# Fitting a minibinder to a glutaredoxin surface

A site that mixes oily side chains, charged groups and exposed backbone poses a chemical problem: a binder must cover the nonpolar parts while compensating any polar groups it takes out of water. Here the site is a patch of loops and helices on a glutaredoxin family protein from Oscillospiraceae. All structures and binding effects below are computed, not observed.

Target sequence: MAEREAPVLAGTAPVRIYMMPGCSYCRSVKEFLRQGGISYEEINLAEDKAGQAFMESRGYTGLPVTVIGAEEIVGYNMPRIKAALGLSGANEVK

Starting minibinder, 91 residues: PSNRRVEIEASSAKELVRELRRKLPDIEDLRIRRYEKDGKVYYILILRLKNPLADVALSLKGKGMDIFVFKDKDGNPLILIKNAPDEIEVQ

Computed backbone of the complex, before any changes:
Amino acid sequence: MAEREAPVLAGTAPVRIYMMPGCSYCRSVKEFLRQGGISYEEINLAEDKAGQAFMESRGYTGLPVTVIGAEEIVGYNMPRIKAALGLSGANEVK
Amino acid sequence: PSNRRVEIEASSAKELVRELRRKLPDIEDLRIRRYEKDGKVYYILILRLKNPLADVALSLKGKGMDIFVFKDKDGNPLILIKNAPDEIEVQ
Repeated sequence: MAEREAPVLAGTAPVRIYMMPGCSYCRSVKEFLRQGGISYEEINLAEDKAGQAFMESRGYTGLPVTVIGAEEIVGYNMPRIKAALGLSGANEVK
Repeated sequence: PSNRRVEIEASSAKELVRELRRKLPDIEDLRIRRYEKDGKVYYILILRLKNPLADVALSLKGKGMDIFVFKDKDGNPLILIKNAPDEIEVQ
């Protein structure tokens, strides 16, 4: 039996979302990810010191911040989020 | 910076809320949420401005508490207060 042959979402970059309670656009991005079956790590800036440091180091003040591999997408920008996930053409083909 | 700048230094959550209302007269709504995890309490101020597209640069400094300022897509501020020395009423 070959080791670790089970498909991990190959070609899918890890996804993290930096958010806060009360951020309606943060909820919108999370819902899109959930509906698409996309695994993501939720970083609640109210309580996560490393997440706060990340935002400060980048100078990001817009929410949410969605990180997909090397892409750091500030704010509610669904076209960029879809493109970073490799989905930018999927809706257009349909 | 060519846009409206608002600077506030506050030593309590009540003082911060008062100064925000005073210096941002275009606040249409200010809601306060309390969040508690692992024995630590914080407050989130959720502001809705009449004209949030205006670039408001908020410089908020806490004395004895930590303040972080974020904005949503519409430009409405979301403010996190950690280690406030007082309790404030949720709105």

Each round mutates the incumbent, the best design so far, and only a variant predicted to improve on it takes its place. Residues belong to the binder unless marked as the target's.

## The loop at 73 and the nearby strands

Round 1 makes two loop mutations, V56G+K73S, in a starting design whose contacts cannot be reliably modelled. As a variant of that design, V56G+K73S is predicted to be a far stronger binder, and it becomes the incumbent. S73 rests against target Y25 and hydrogen-bonds to the backbone of target Y76, while G56 has no lasting contact. Serine may fit where lysine is too long, although glycine's flexibility could also contribute.

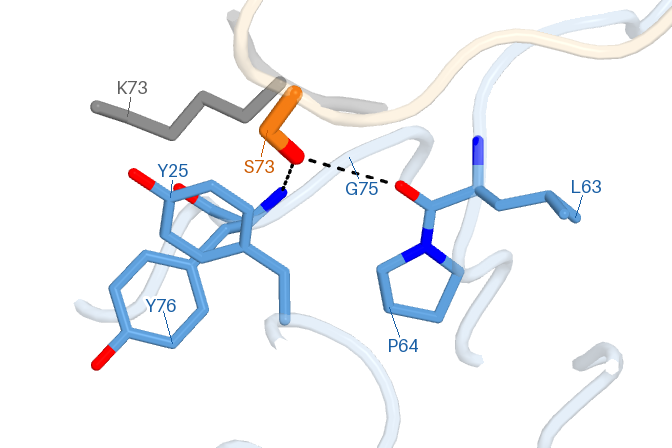
K73S beside target Y25, G75 and Y76, with the old side chain gray, the new one orange and target residues blue. These views use one predicted model apiece and draw its polar contacts as dashes; the text follows the consensus of the predictions, so the two can differ.

Round 2 tries K37L+K71L. K37, on strand 2, forms a salt bridge with target E47, and K71, on strand 5, pairs backbone to backbone with target T61 and L63. Introducing both leucines is expected to lower binding sharply. No dependable complex emerges. Leucine cannot form the salt bridge, a plausible cost, but neither mutation is tested alone.

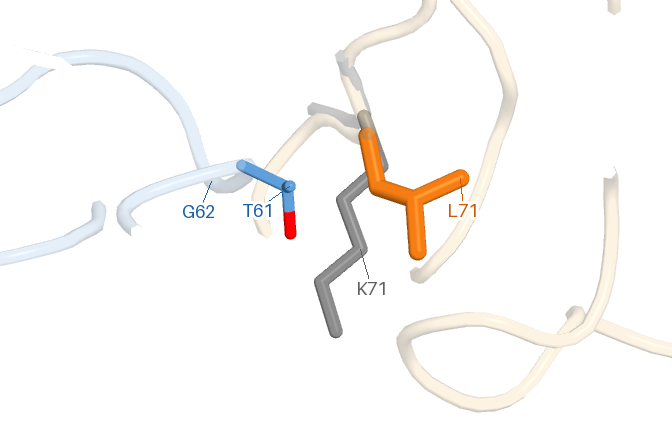
K71L beside target T61 and G62.

Round 3 combines Y35N+S73F+L80V. Y35, on strand 2, hydrogen-bonds to target N44 and E47; S73 meets target Y25 and Y76; and L80, on strand 6, covers target M20 and A46. Next to the incumbent, this variant is predicted to bind far worse. V80 keeps the same partners, but N35 loses contact, and F73 lies against target Y25, G75 and Y76 without serine's hydrogen bond. Lost polar contacts may contribute.

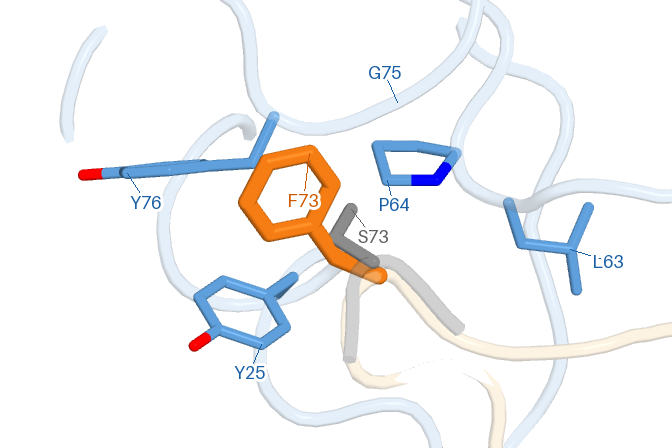
S73F beside target Y25, G75 and Y76.

Round 4 tests K40R+D74S. K40, on strand 3, sits near the like charge of target K49, while loop residue D74 touches and hydrogen-bonds to target Y25. The variant is modelled as about equally effective, so the incumbent stays. R40 makes no persistent contact, and S74 keeps the hydrogen bond, suggesting that this bond needs no negative charge.

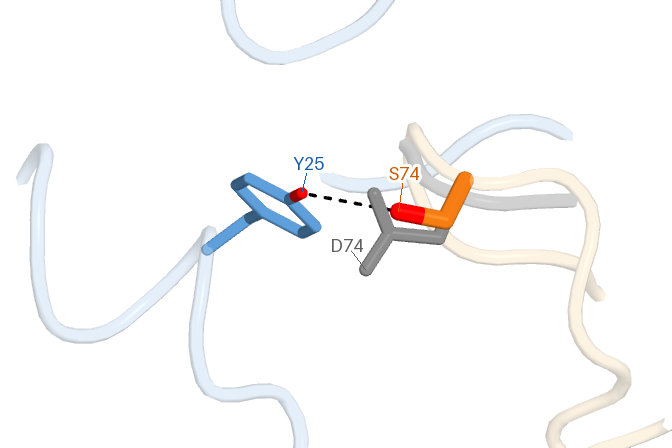
D74S beside target Y25.

## The nonpolar face of strands 5 and 6

Round 5 places F68S+F70N on strand 5. F68 touches target Q52, and F70 nestles among target M20, L45, M55, T61 and L63. Introducing the pair is predicted to lower binding. S68 loses contact, while N70 touches target L63 and hydrogen-bonds to the backbone of target T61. That bond probably cannot repay the loss of a ring buried in a largely hydrophobic patch.

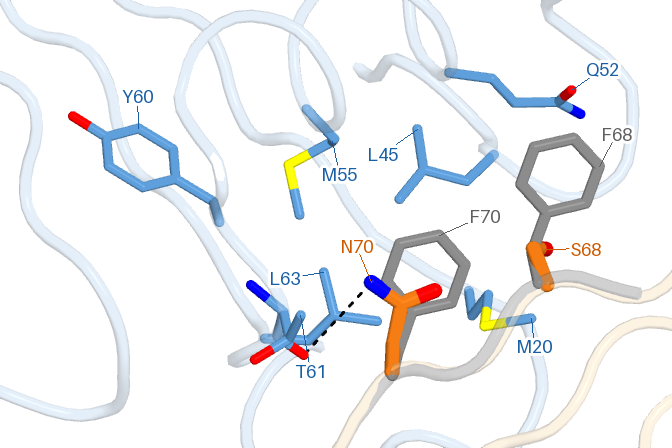
F68S+F70N among target M20, L45, Q52, M55, T61 and L63.

Round 6 makes S73K+L78A. S73 bonds to the backbone of target Y76, and L78, on strand 6, grazes target M20 through C23 and L63. Compared with the incumbent, the variant binds far worse in the prediction and cannot be placed reliably. It shares that trait and K73 with the starting design, which casts suspicion on lysine without clearing L78A.

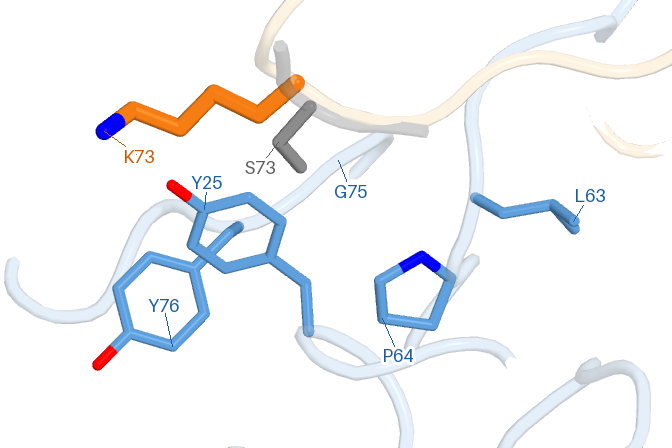
S73K beside target Y25, G75 and Y76.

Round 7 tries F70T+L80Q+K82Y. F70 and L80 both contact target M20, and K82, on strand 6, hydrogen-bonds to target Q52. This variant is computed to be a far weaker binder, with no trustworthy binding geometry. Making two hydrophobic contact residues polar is a likely reason, though K82Y may add to it.

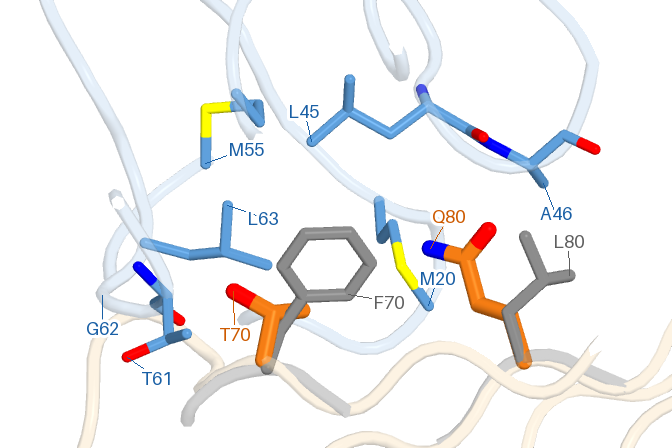
F70T+L80Q, superimposed on the incumbent's pose, near target M20, L45, A46, M55 and L63.

## Strands 2 and 3 and the backbone pairing

Round 8 combines Y42E+K71R+I88L. Y42, on strand 3, brushes target A46; K71 pairs with the backbone of target T61 and L63; and loop residue I88 has no regular partner. Introducing all three is predicted to raise binding, and they are carried forward. Their own contacts hardly change, but D72 now touches target C23 and bonds to the backbone of target S24 and Y25, while Y35 and D74 lose their hydrogen bonds. The benefit may therefore be indirect.

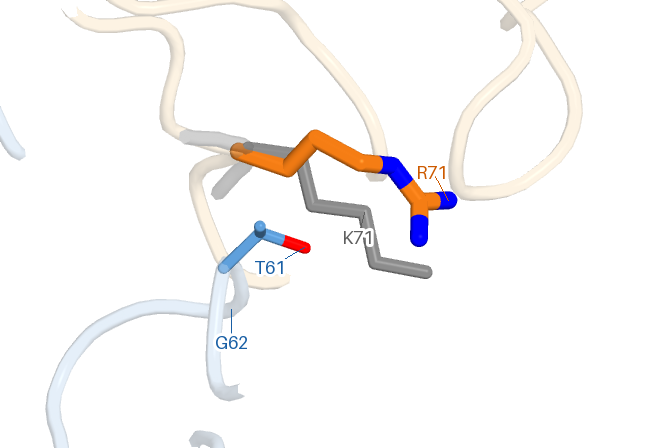
K71R beside target T61 and G62.

Round 9 makes the single mutation Y35D, where the tyrosine now only skims target P21. Next to the incumbent, the variant is expected to bind better, and it takes over. D35 makes no sustained contact, so the gain belongs to this mutation but the contacts do not explain it.

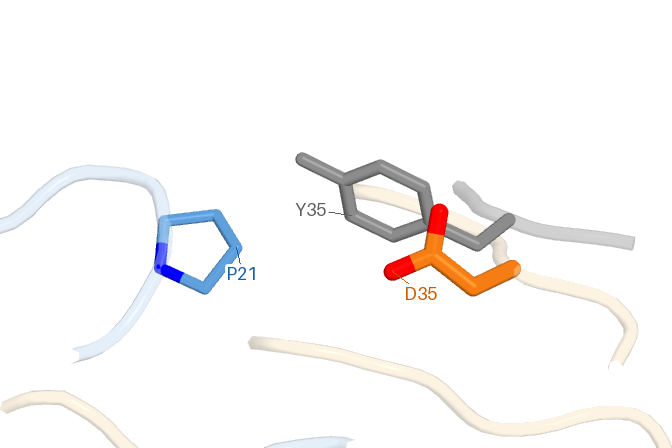
Y35D near target P21.

Round 10 tests K37F+D74K. K37 holds its salt bridge with target E47, and D74 leans on target Y25. As a variant of the incumbent, this is predicted to be a much weaker binder. F37 touches target A46 and E47, and K74 still meets target Y25, but the salt bridge disappears, as do the contacts D72 gained in round 8. Either loss could matter.

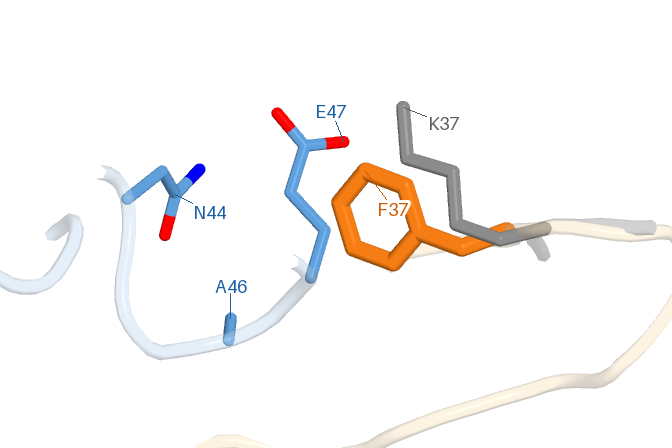
K37F beside target N44, A46 and E47.

Round 11 makes V69S+F70I+D74E. V69, on strand 5, grazes target T61, F70 fills the hydrophobic patch, and D74 touches target Y25. Introducing these mutations is computed to lower binding. E74 gains a hydrogen bond to target Y25, but D72 loses its round 8 contacts, and I70 reaches only target T61, G62 and L63. Although F68 picks up target M20 and L45, isoleucine seems an incomplete substitute for the ring.

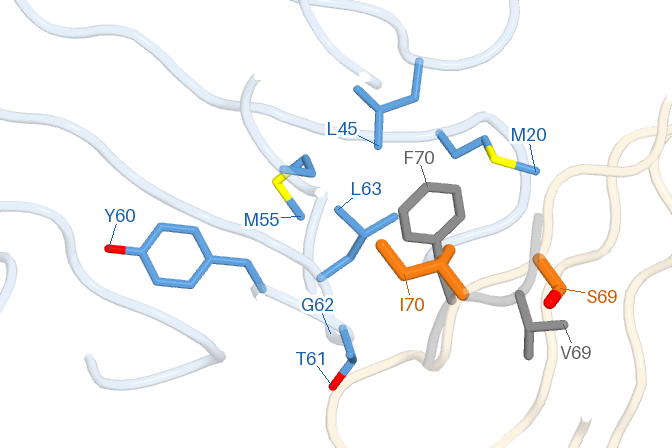
V69S+F70I among target M20, L45, M55, T61 and L63.

Round 12 tries E42Y+R71M. E42 lightly touches target A46, and R71 makes the backbone pairing. Against the incumbent, the variant is modelled as binding better, and both mutations are kept. The restored Y42 lies on target A46 and E47 and hydrogen-bonds to the latter, while M71 preserves the pairing. D74 regains its bond to target Y25, though D55 and D72 lose contacts. Since tyrosine leaves in one improvement and returns in another, its value may depend on its surroundings.

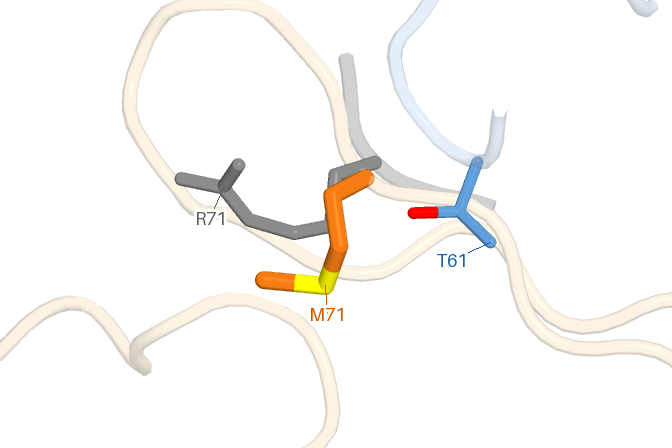
R71M beside target T61.

## Around the target's cysteine loop

Round 13 tests I46H+M71Y. I46, on strand 3, rests on target G22, and M71 pairs with target T61 and L63. The variant is predicted to be a roughly equal binder and is not adopted. H46 hydrogen-bonds to the backbone of target G22, and Y71 keeps the pairing while leaning on target T61. Because the pairing uses main-chain atoms, it can presumably accommodate several side chains.

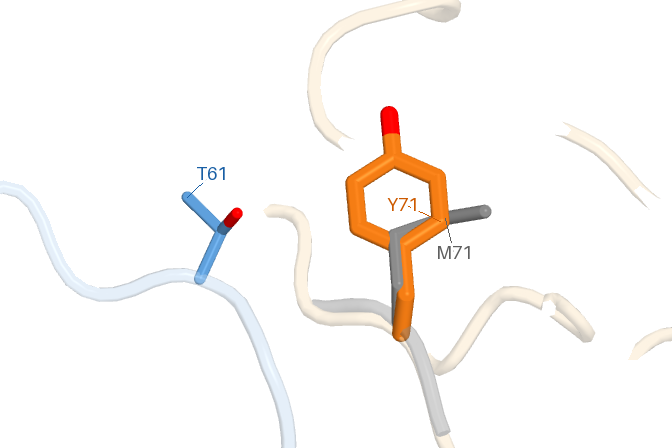
M71Y beside target T61.

Round 14 makes M71Q+D72M on strand 5, where M71 supplies the pairing and D72 touches target Y25. Introducing them is expected to lower binding. Q71 retains the backbone bonds and M72 touches target C23 and Y25, so the contacts offer no clear explanation.

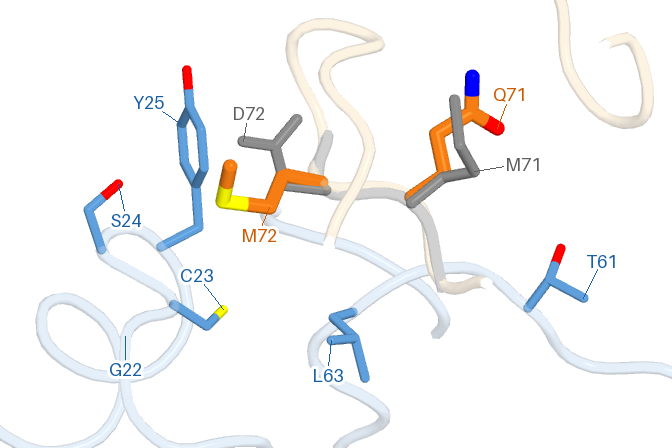
M71Q+D72M beside target C23, Y25, T61 and L63.

Round 15 combines K37Y+D72L+L80M. K37 lies against target E47, D72 against target Y25, and L80 against target M20 and A46. Next to the incumbent, the variant is predicted to bind far worse, and its placement is uncertain. Removing two charges or reshaping the side chain at 80 could each be responsible.

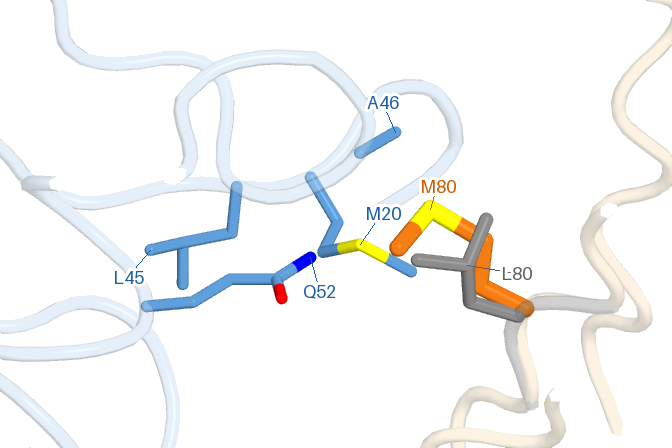
L80M, superimposed on the incumbent's pose, near target M20, L45 and A46.

Round 16 tries S11E+I44T. Loop residue S11 has no stable contact, while I44, on strand 3, covers target M20 and P21. This variant is computed to be about as effective as the incumbent, which remains. E11 finds no partner, and T44 keeps only target M20. Y42 loses its contacts as D72 regains target C23 and S24, so the changes may offset one another.

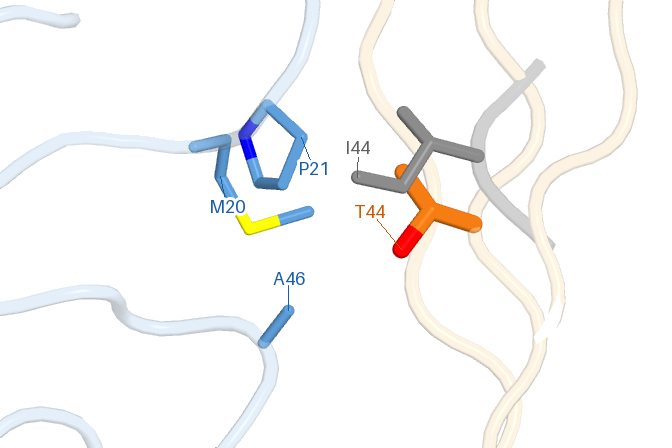
I44T near target M20, P21 and A46.

Round 17 tests M71R+D74T+L80I. M71 pairs with the target backbone, D74 hydrogen-bonds to target Y25, and L80 contacts target M20 and A46. Introducing the three is predicted to lower binding greatly, leaving no reliable complex. An earlier incumbent carries R71, so the beta-branched residues at 74 and 80 are the likelier causes.

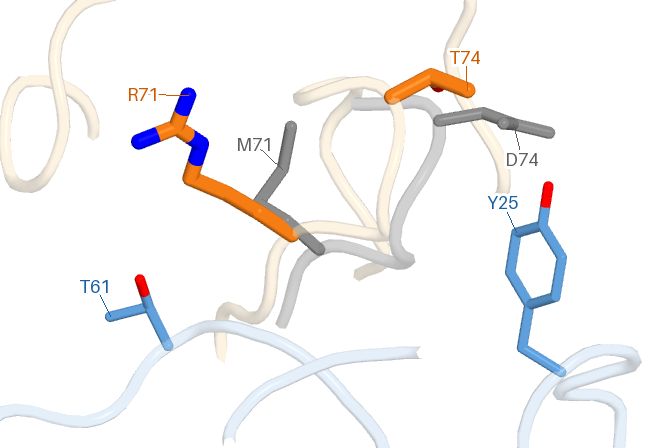
M71R+D74T near target Y25 and T61.

## The whole interface

The best design is the round 12 variant, which differs from the start by Y35D+V56G+K71M+K73S+I88L and is predicted to bind far better.

Final sequence: PSNRRVEIEASSAKELVRELRRKLPDIEDLRIRRDEKDGKVYYILILRLKNPLADGALSLKGKGMDIFVFMDSDGNPLILIKNAPDELEVQ

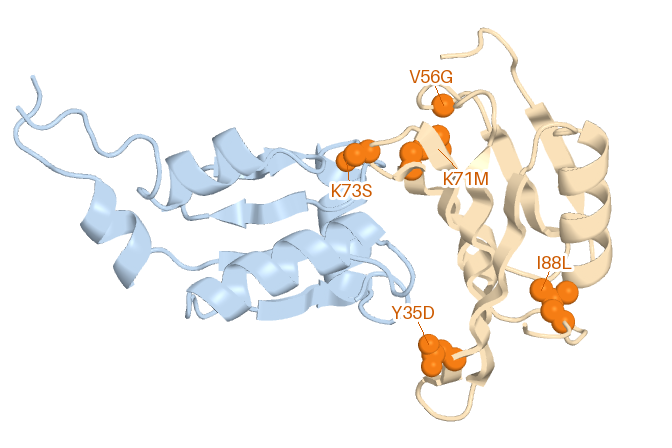
The final complex, with the target pale blue, the binder pale orange and side chains that differ from the start as orange spheres.

The predictions favor a hydrophobic center: an aromatic F70 against target M20, L45, M55, T61 and L63, supported by leucines at 78 and 80. Beside it, position 71 pairs with the backbone of target T61 and L63, and can carry lysine, arginine, methionine or tyrosine. Positions 44 and 46 cover target M20 through G22 and accept some polarity.

Around that center, they favor polar residues. A small S73 bonds to the backbone of target Y76, while D72 and either aspartate or serine at 74 meet target Y25. K37 and Y42 face target E47, and aspartate is preferred to a loosely engaged tyrosine at 35.

The changes to avoid are smaller or polar residues at 70, bulk at 73, hydrophobic replacements at 37 or 72, and loss of the leucine at 78 or 80. These warnings come from combined mutations, so each is an inference about predicted binding rather than an isolated effect.